# Designing a nanobody against a PqqD family protein

The target is a PqqD family protein from Mucilaginibacter.

Target sequence: MTHLNLPKKVKISDNVLFQQINNECVLLDMDSEQYFGLNDVGARIWQILSEDGDTEKALLQLLAEYETDETTLRTDFVNLLTELGNEKLIVIEN

Starting nanobody, numbered sequentially along the chain: QVQLQESGGGLVQAGGSLRLSCAASGGTGRIRLMGWFRQAPGKEREFVAASRLSTGSTYYADSVRGRFTISRDNAKNTVYLEMNSLKPEDTAVYYCAASTILGSYGRIERDYDFWGQGTQVTVSS

The two are predicted to dock like this:
């Protein structure tokens, strides 16, 4: 049985700006002055979570928007959340 | 800045095995994903396999699933592609690629910002 470690809720960290430049999406952490690149799906995930940090609701919305299987999308979503958390761009709330 | 160097390519008989290596240098702390693509003569470059460094997740193209295994030596910033049960259809130039993009899905070329020069794999029948 696959165990997925999806947190229940996340919060976008203060002072992180989202920018879209020439079809490239970046986050700017104004505290560290670091830029972080996102692809199109990652940018969409950021936008969804910025409005509502409930991860199960976000996953359901993404499944409705993208033609991919749930296992693949869940894995990719968890990967992004892990990397965002490691960079302190989000706060994991369980 | 990130530099990738492939090795391990060559000529092998159908049914045989080969192991490719890719060593990363320069700025390697920002690498989130390393993977392999291949390009056969007259065809577009296609995804083969990738490994996410943050979570250990692995991805495979359907054509190689069960025959190829991607792995990593964390201490050496090196990724490997173990290729078993090789077929003539696996003949291609194999490219190592790396991504610094957060949460990239790793199955498309656009998600990779650094590329090696490629190594030839030829599978004779």
């Amino acid at each position: 049985m696959t165990h997925l470690n999806l947190p229940k809720k996340v919060k976008i960290s203060d002072n992180v700006l989202f920018q879209q430049i020439n079809n490239e999406c970046v986050l700017l952490d104004m505290d560290s002055e670091q830029y972080f690149g996102l692809n199109d799906v990652g940018a969409r995930i950021w936008q969804i979570l910025s409005e509502d940090g409930d991860t199960e609701k976000a996953l359901l919305q993404l499944l409705a928007e993208y033609e991919t299987d749930e296992t693949t999308l869940r894995t990719d979503f968890v990967n992004l959340l892990t990397e965002l958390g490691n960079e302190k761009l989000i706060v994991i709330e369980n | 800045q990130v530099q990738l160097q492939e090795s391990g390519g060559g000529l092998v008989q159908a049914g045989g095995s080969l192991r490719l290596s890719c060593a990363a240098s320069g700025g390697t702390g920002r690498i989130r994903l390393m993977g392999w693509f291949r390009q056969a003569p007259g065809k577009e470059r296609e995804f083969v396999a990738a490994s996410r460094l943050s979570t250990g997740s692995t991805y495979y193209a359907d054509s190689v699933r069960g025959r190829f295994t991607i792995s990593r030596d964390n201490a050496k910033n090196t990724v490997y592609l173990e290729m078993n049960s090789l077929k003539p259809e696996d003949t291609a130039v194999y490219y190592c690629a790396a991504s610094t993009i957060l949460g990239s899905y790793g199955r498309i070329e656009r998600d990779y910002d650094f590329w090696g020069q490629g190594t030839q794999v030829t599978v004779s029948s």

All structures and outcomes here are computed predictions, not measurements.

## CDR3 and its CDR2 neighbours

With the nanobody's Tyr105 to Lys and Asp111 to Tyr, how does binding compare with the parent sequence, the best design so far? It is predicted to be far worse. In CDR3, Tyr105 rests against target Asp76, and Asp111 hydrogen bonds to target Asn39. The mutant has no reliable placement, so neither swap can be singled out.

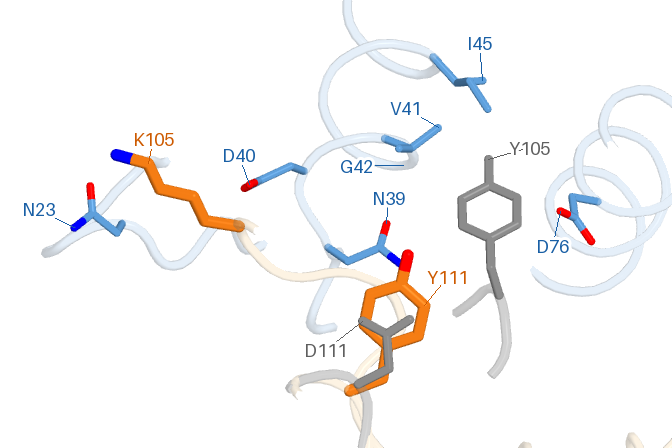
Tyr105 to Lys and Asp111 to Tyr, overlaid on the parent pose near target Asn39 and Asp76, with old side chains gray, new ones orange and target residues blue. Each close-up shows one of several predicted models, with close polar atoms joined by dashes; the text counts only contacts that most of the models share.

What do Leu102 to Asp and Asp111 to Asn mean for binding? A large predicted reduction. Leu102 in CDR3 nestles against target Phe36, Leu38 and Glu83, and its backbone hydrogen bonds to that of target Gly37. Aspartate probably suits this partly greasy, partly acidic site poorly, though the mutant's pose is uncertain and the second swap may contribute.

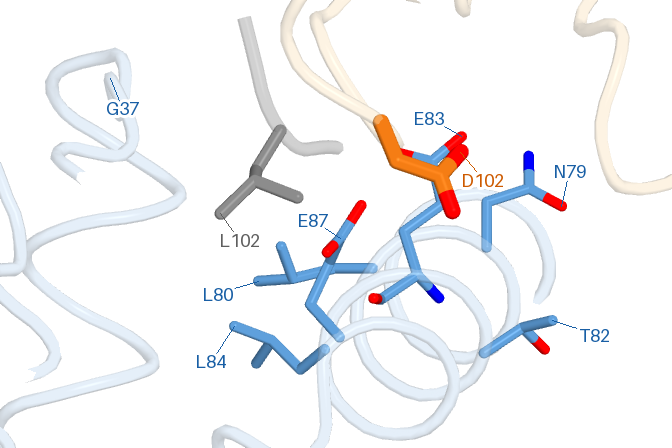
Leu102 to Asp, overlaid on the parent pose near target Gly37, Leu80 and Glu83.

Is there a binding penalty from Tyr59 to Ala with Ser104 to Asp? None is predicted, and no bonus either. Position 59 in CDR2 gives up its hydrogen bond to target Asn79. In CDR3, Ser104 only grazes target Asn39, whereas Asp104 hydrogen bonds to it and reaches target Val41 and Asp76, bringing two negative charges close together. Gains and losses may cancel, and the parent sequence stays.

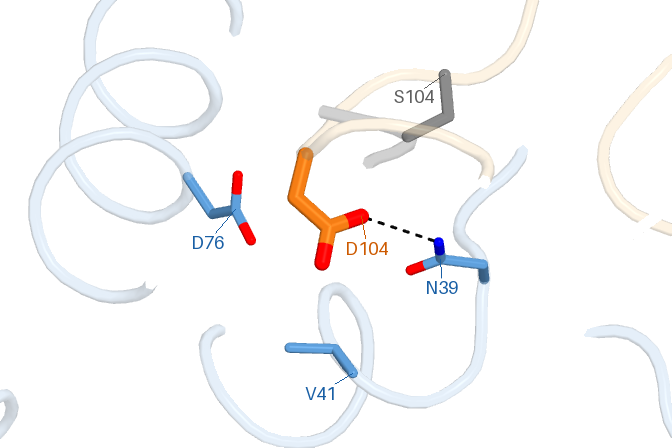
Ser104 to Asp beside target Asn39, Val41 and Asp76.

How does Gly103 to Arg affect complex formation? It is predicted to disfavour it. This CDR3 glycine hydrogen bonds through its backbone to target Glu83, and the mutant finds no convincing pose. Although arginine could pair with glutamate, the loop may need glycine's small size or flexibility.

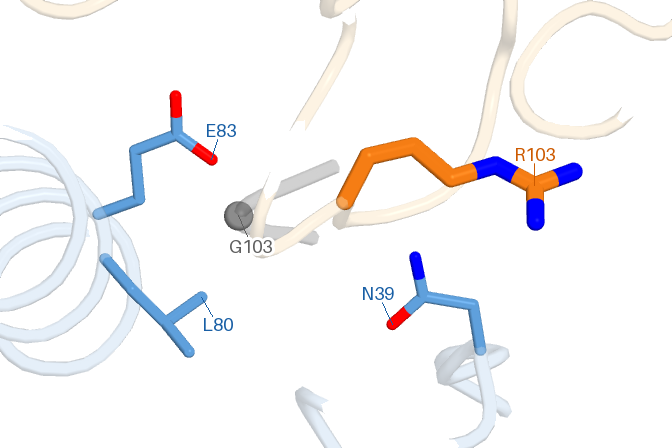
Gly103 to Arg near target Asn39, Leu80 and Glu83.

Do Ser54 to Asp and Leu102 to Gln make a weaker binder? Yes, far weaker in the prediction. Ser54 in CDR2 hydrogen bonds to target Glu83, which aspartate would probably repel, while glutamine puts a polar group in leucine's greasy seat. Either could explain why the mutant cannot be placed with confidence.

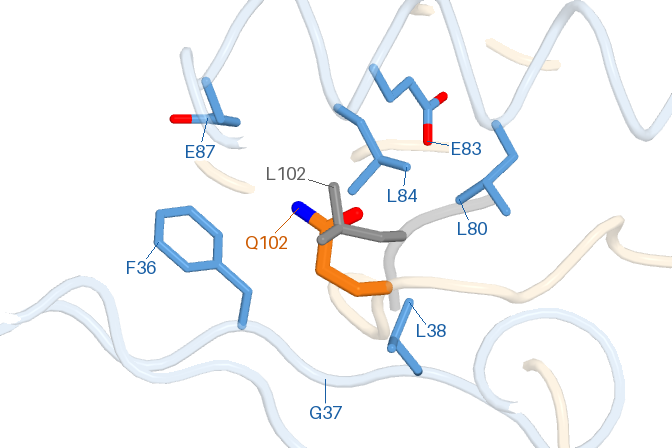
Leu102 to Gln, overlaid on the parent pose near target Phe36, Leu38 and Glu83.

Would ordering Ser57 to Asn with Arg110 to Leu give a better binder? No, the expectation is a worse one. Position 57 in CDR2 only brushes target Asn79 before and after, and position 110 in CDR3 loses its faint contact with target Asp40. The nanobody's Arg107 gains a salt bridge to that aspartate, but its Tyr59 bond to target Asn79 and Thr55 contact with target Thr82 disappear. A loosened CDR2 may be the cost.

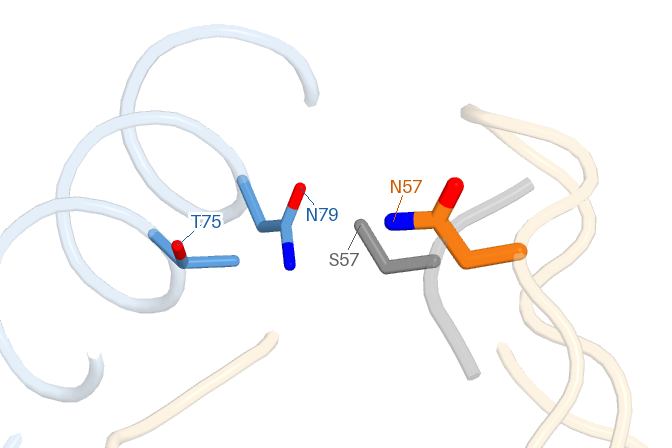
Ser57 to Asn beside target Thr75 and Asn79.

After Tyr59 to Leu and Gly103 to Phe, how does the mutant compare with the parent sequence? Its modelled binding is far worse. Leucine cannot reproduce tyrosine's hydrogen bond to target Asn79, and phenylalanine may crowd the loop where it meets target Glu83. With no dependable pose, both explanations remain tentative.

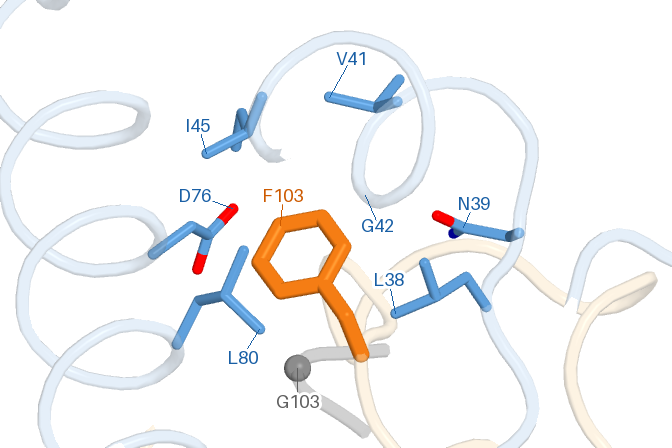
Gly103 to Phe among target Leu38, Asn39, Ile45 and Leu80.

## Contacts around target Asn39, Asp76 and Asn79

What is the consequence of Asp111 to Thr alone? Predicted binding falls sharply, and the mutant's position on the target becomes unclear. Threonine is neutral and branched close to the backbone, so it may fail to replace aspartate's hydrogen bond to target Asn39 or to hold CDR3 in the same shape.

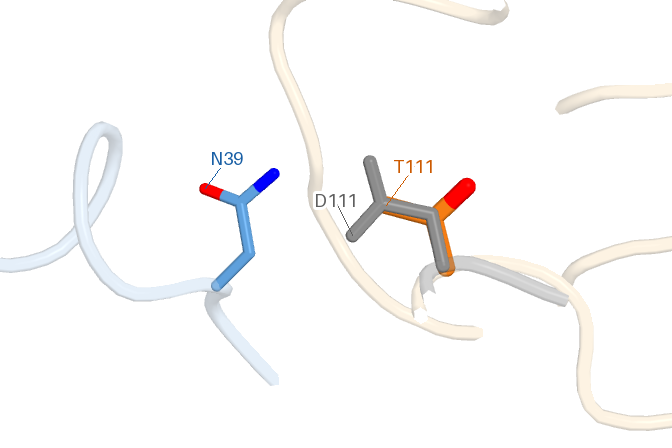
Asp111 to Thr, overlaid on the parent pose beside target Asn39.

Do Tyr59 to Asp and Tyr105 to Leu carry a penalty? Yes, a penalty is computed. The two rings that meet target Asn79 and Asp76 give way to shorter side chains, which may not span the gaps. No trustworthy pose emerges to show which loss matters more.

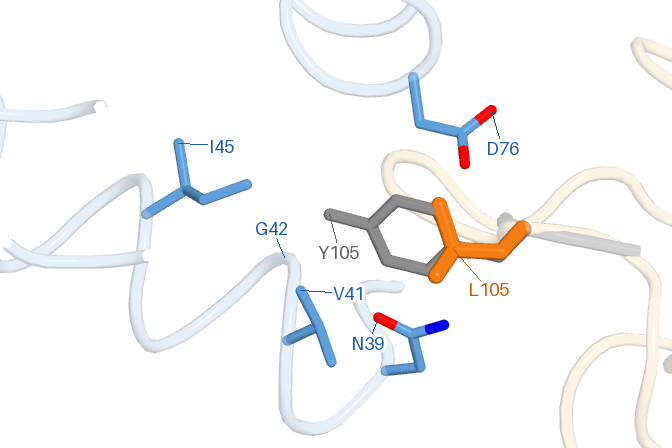
Tyr105 to Leu near target Asn39, Val41 and Asp76.

What does Arg110 to Tyr do to complex formation? The prediction is unfavourable, with no well-defined pose. Arg110 only skims target Asp40, so direct contacts hardly explain this. Both mutants that remove it fare worse, suggesting that its charge or its support of CDR3 matters.

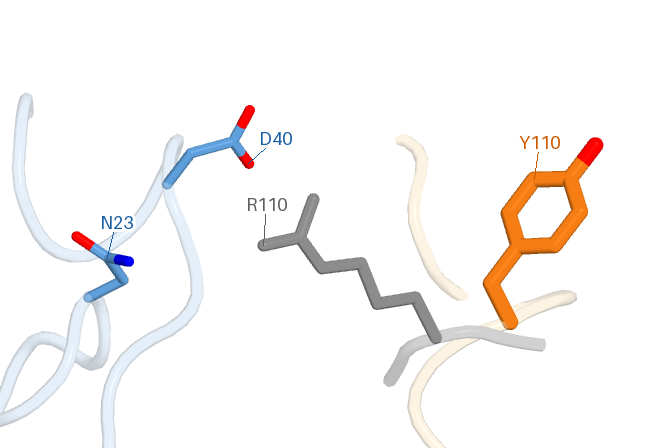
Arg110 to Tyr near target Asn23 and Asp40.

Does Tyr59 to Phe weaken the binder? Yes, it is predicted to be weaker. Removing just the hydroxyl eliminates the hydrogen bond to target Asn79 and leaves the ring without a lasting contact. The nanobody's Thr55 also slips off target Thr82. The hydroxyl seems useful, and Asp104 may have offset its absence in the earlier alanine mutant.

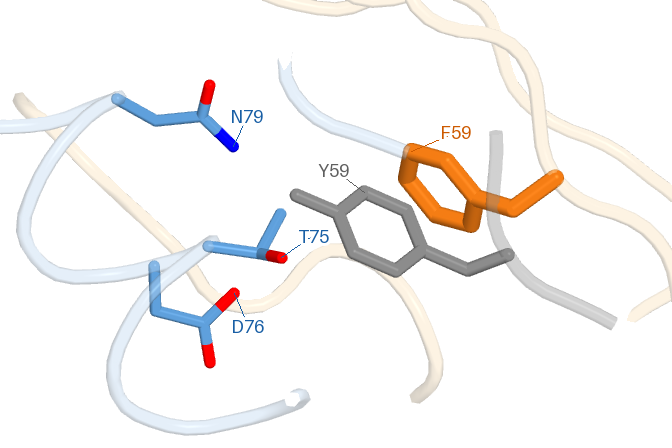
Tyr59 to Phe beside target Thr75, Asp76 and Asn79.

Is a mutant with Gly103 to Lys and Tyr105 to Phe a better one to order? No, it is expected to bind far worse, and its pose is unresolved. Lysine adds bulk where the backbone meets target Glu83, while phenylalanine keeps the ring that lies against target Asp76 but drops its hydroxyl. The result fits a need for glycine without isolating it.

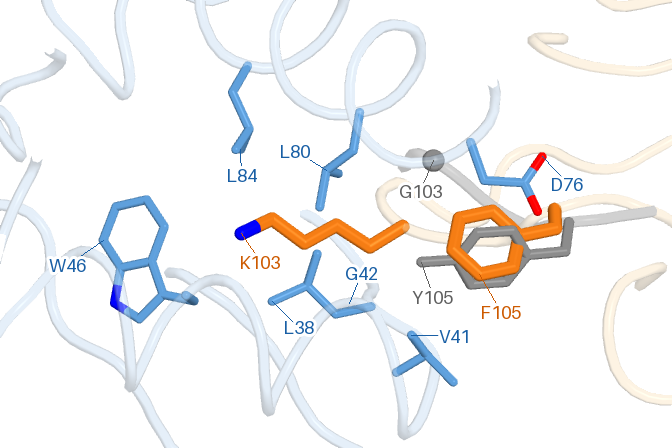
Tyr105 to Phe and Gly103 to Lys, overlaid on the parent pose near target Val41, Asp76 and Leu80.

How does Tyr105 to Leu by itself compare with the parent sequence? Predicted binding is worse, again without a settled pose. This swap therefore hurts even with Tyr59 intact. Leucine may be a poor substitute for tyrosine's broad, polar-tipped ring beside target Asp76.

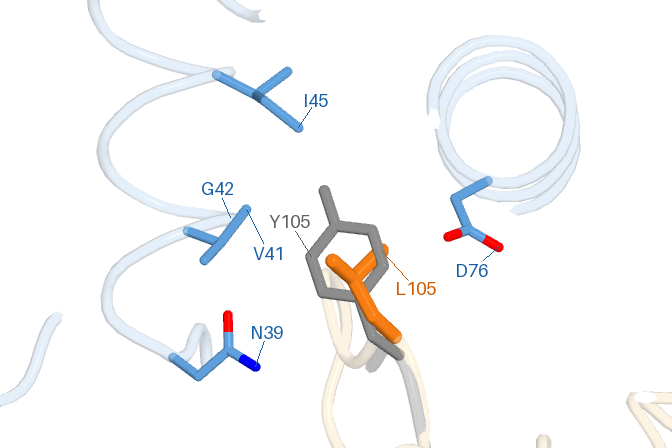
Tyr105 to Leu alone, near target Val41, Ile45 and Asp76.

What follows from Arg52 to Tyr with Asp111 to Glu? Reduced binding is predicted. In CDR2, Tyr52 still leans on target Asn79 but cannot make arginine's salt bridge to target Glu83. Glu111 keeps the hydrogen bond to target Asn39, and the nanobody's Tyr59 and Gly103 pick up contacts. The missing salt bridge is the likelier cause, though the swaps are not separated.

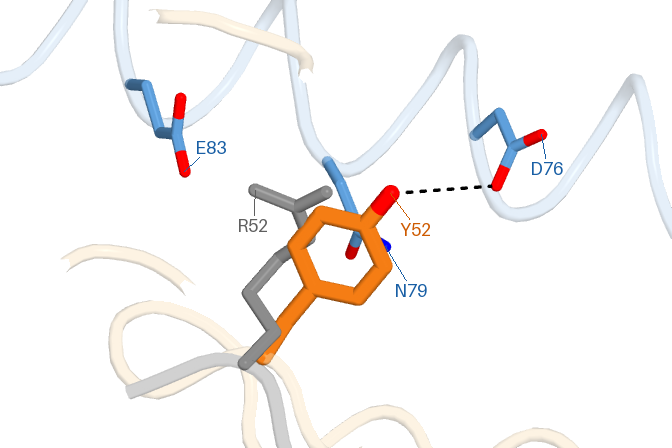
Arg52 to Tyr beside target Asp76, Asn79 and Glu83.

## Along the target helix from Asn79 to Glu87

Is there any cost to Ser57 to Asn with Gly106 to Asn? None, and the predicted bonus is large. Asn57 now touches target Met1, where serine only brushed target Asn79. Position 106 in CDR3 makes no consistent contact either way. The contacts explain little of such a gain, and Asn57 also appeared in a poorer mutant, so loop shape or the combination may matter. This mutant becomes the parent sequence.

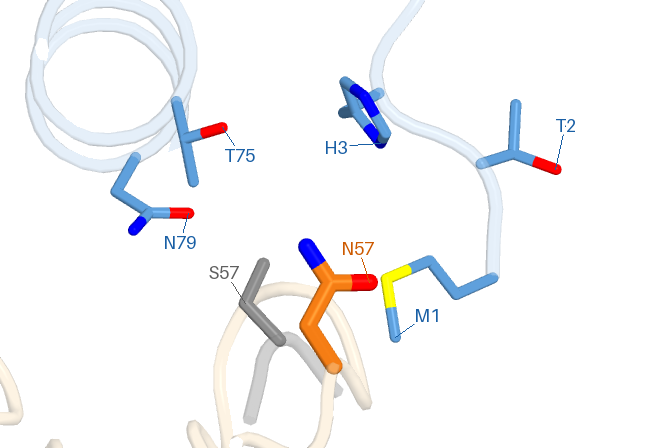
Ser57 to Asn near target Met1, Thr75 and Asn79.

How does complex formation respond to Arg32 to Tyr? It is predicted to be favoured. Arg32 in CDR1 lies against target Glu83 and Glu87 and forms a salt bridge with the latter. Tyrosine keeps both contacts and hydrogen bonds to target Glu87, while the nanobody's Arg30 takes over the salt bridge. Giving that glutamate two partners plausibly explains the gain, and the swap is carried forward.

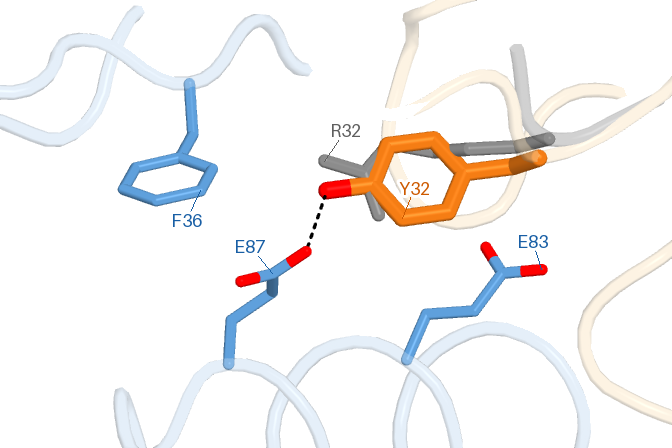
Arg32 to Tyr beside target Phe36, Glu83 and Glu87.

Do Ser54 to Ile and Ser104 to Ile make the nanobody a weaker binder? No, a stronger one in the model. Ile54 trades a hydrogen bond to target Glu83 for side-chain contact with Glu83 and Asn86. Ile104 settles among target Val41, Ile45, Asp76 and Leu80, and its backbone hydrogen bonds to target Asn39. The nanobody's Thr55 gains contacts with target Asn79 and Thr82, although some others go, including the Gly103 bond to target Glu83. Covering greasy surface probably helps, but the credit cannot be divided. Both swaps join the parent sequence.

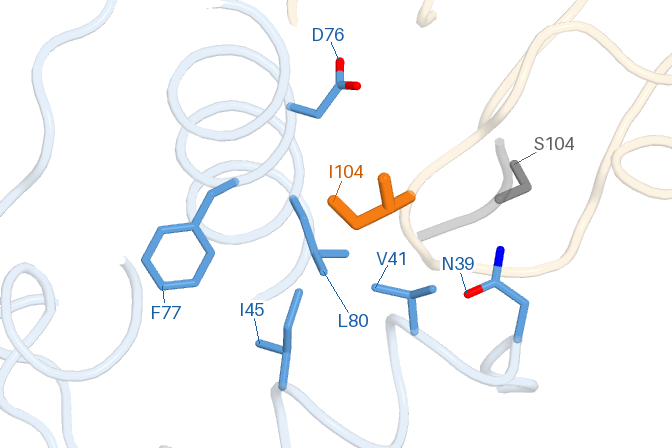
Ser104 to Ile among target Val41, Ile45, Asp76 and Leu80, with the old binder overlaid on the new pose.

Would ordering Arg52 to Ser with Ile54 to Leu improve on the parent sequence? No, predicted binding is far worse. Ser52 hydrogen bonds to target Asn79 but loses the salt bridge to target Glu83, and the nanobody's Asn57 loses touch with target Asn79. Leu54 keeps isoleucine's contacts and adds target Thr82. Suspicion again falls on removing Arg52, though that swap is never tested alone.

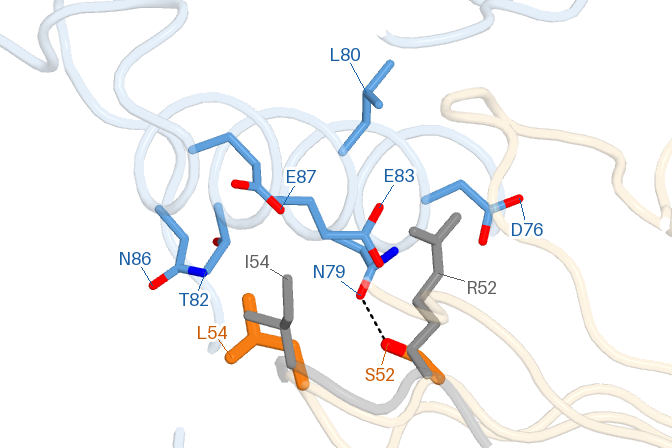
Ile54 to Leu and Arg52 to Ser along target Asn79, Thr82, Glu83 and Asn86.

## What this target wants

The best design carries Arg32 to Tyr, Ser54 to Ile, Ser57 to Asn, Ser104 to Ile and Gly106 to Asn. It is predicted to bind far better than the starting nanobody, with a confidently modelled interface.

Final sequence: QVQLQESGGGLVQAGGSLRLSCAASGGTGRIYLMGWFRQAPGKEREFVAASRLITGNTYYADSVRGRFTISRDNAKNTVYLEMNSLKPEDTAVYYCAASTILGIYNRIERDYDFWGQGTQVTVSS

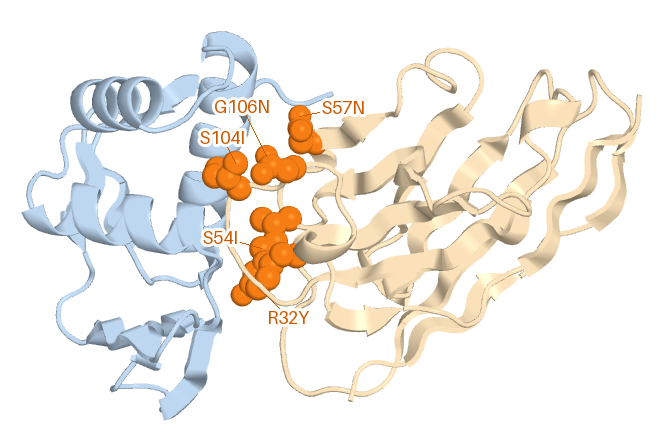
The final complex, with the target pale blue, the nanobody pale orange and the changed side chains as orange spheres.

The predictions favour hydrophobic CDR3 side chains on the target's greasy surfaces: Leu102 against target Phe36 and Leu80, and Ile104 against target Val41, Ile45 and Leu80. Backbone hydrogen bonds to target Gly37 and Asn39 secure this stretch, with Ile101 alongside and glycine at 103.

On the target's acidic helix, they favour positive charges and hydrogen-bond donors: Arg52 for target Glu83, Arg30 and Tyr32 for target Glu87, Thr55 for target Asn79, and Tyr59, which ends up bonded to target Asp76. Ile54 adds nonpolar cover beside target Glu83 and Asn86.

They argue against large side chains at nanobody position 103, polar ones at 102 and removing the charge at 52, although the last two rest on paired swaps. They also favour keeping Tyr105, Arg110 and Asp111, even though these make no steady target contact in the final model.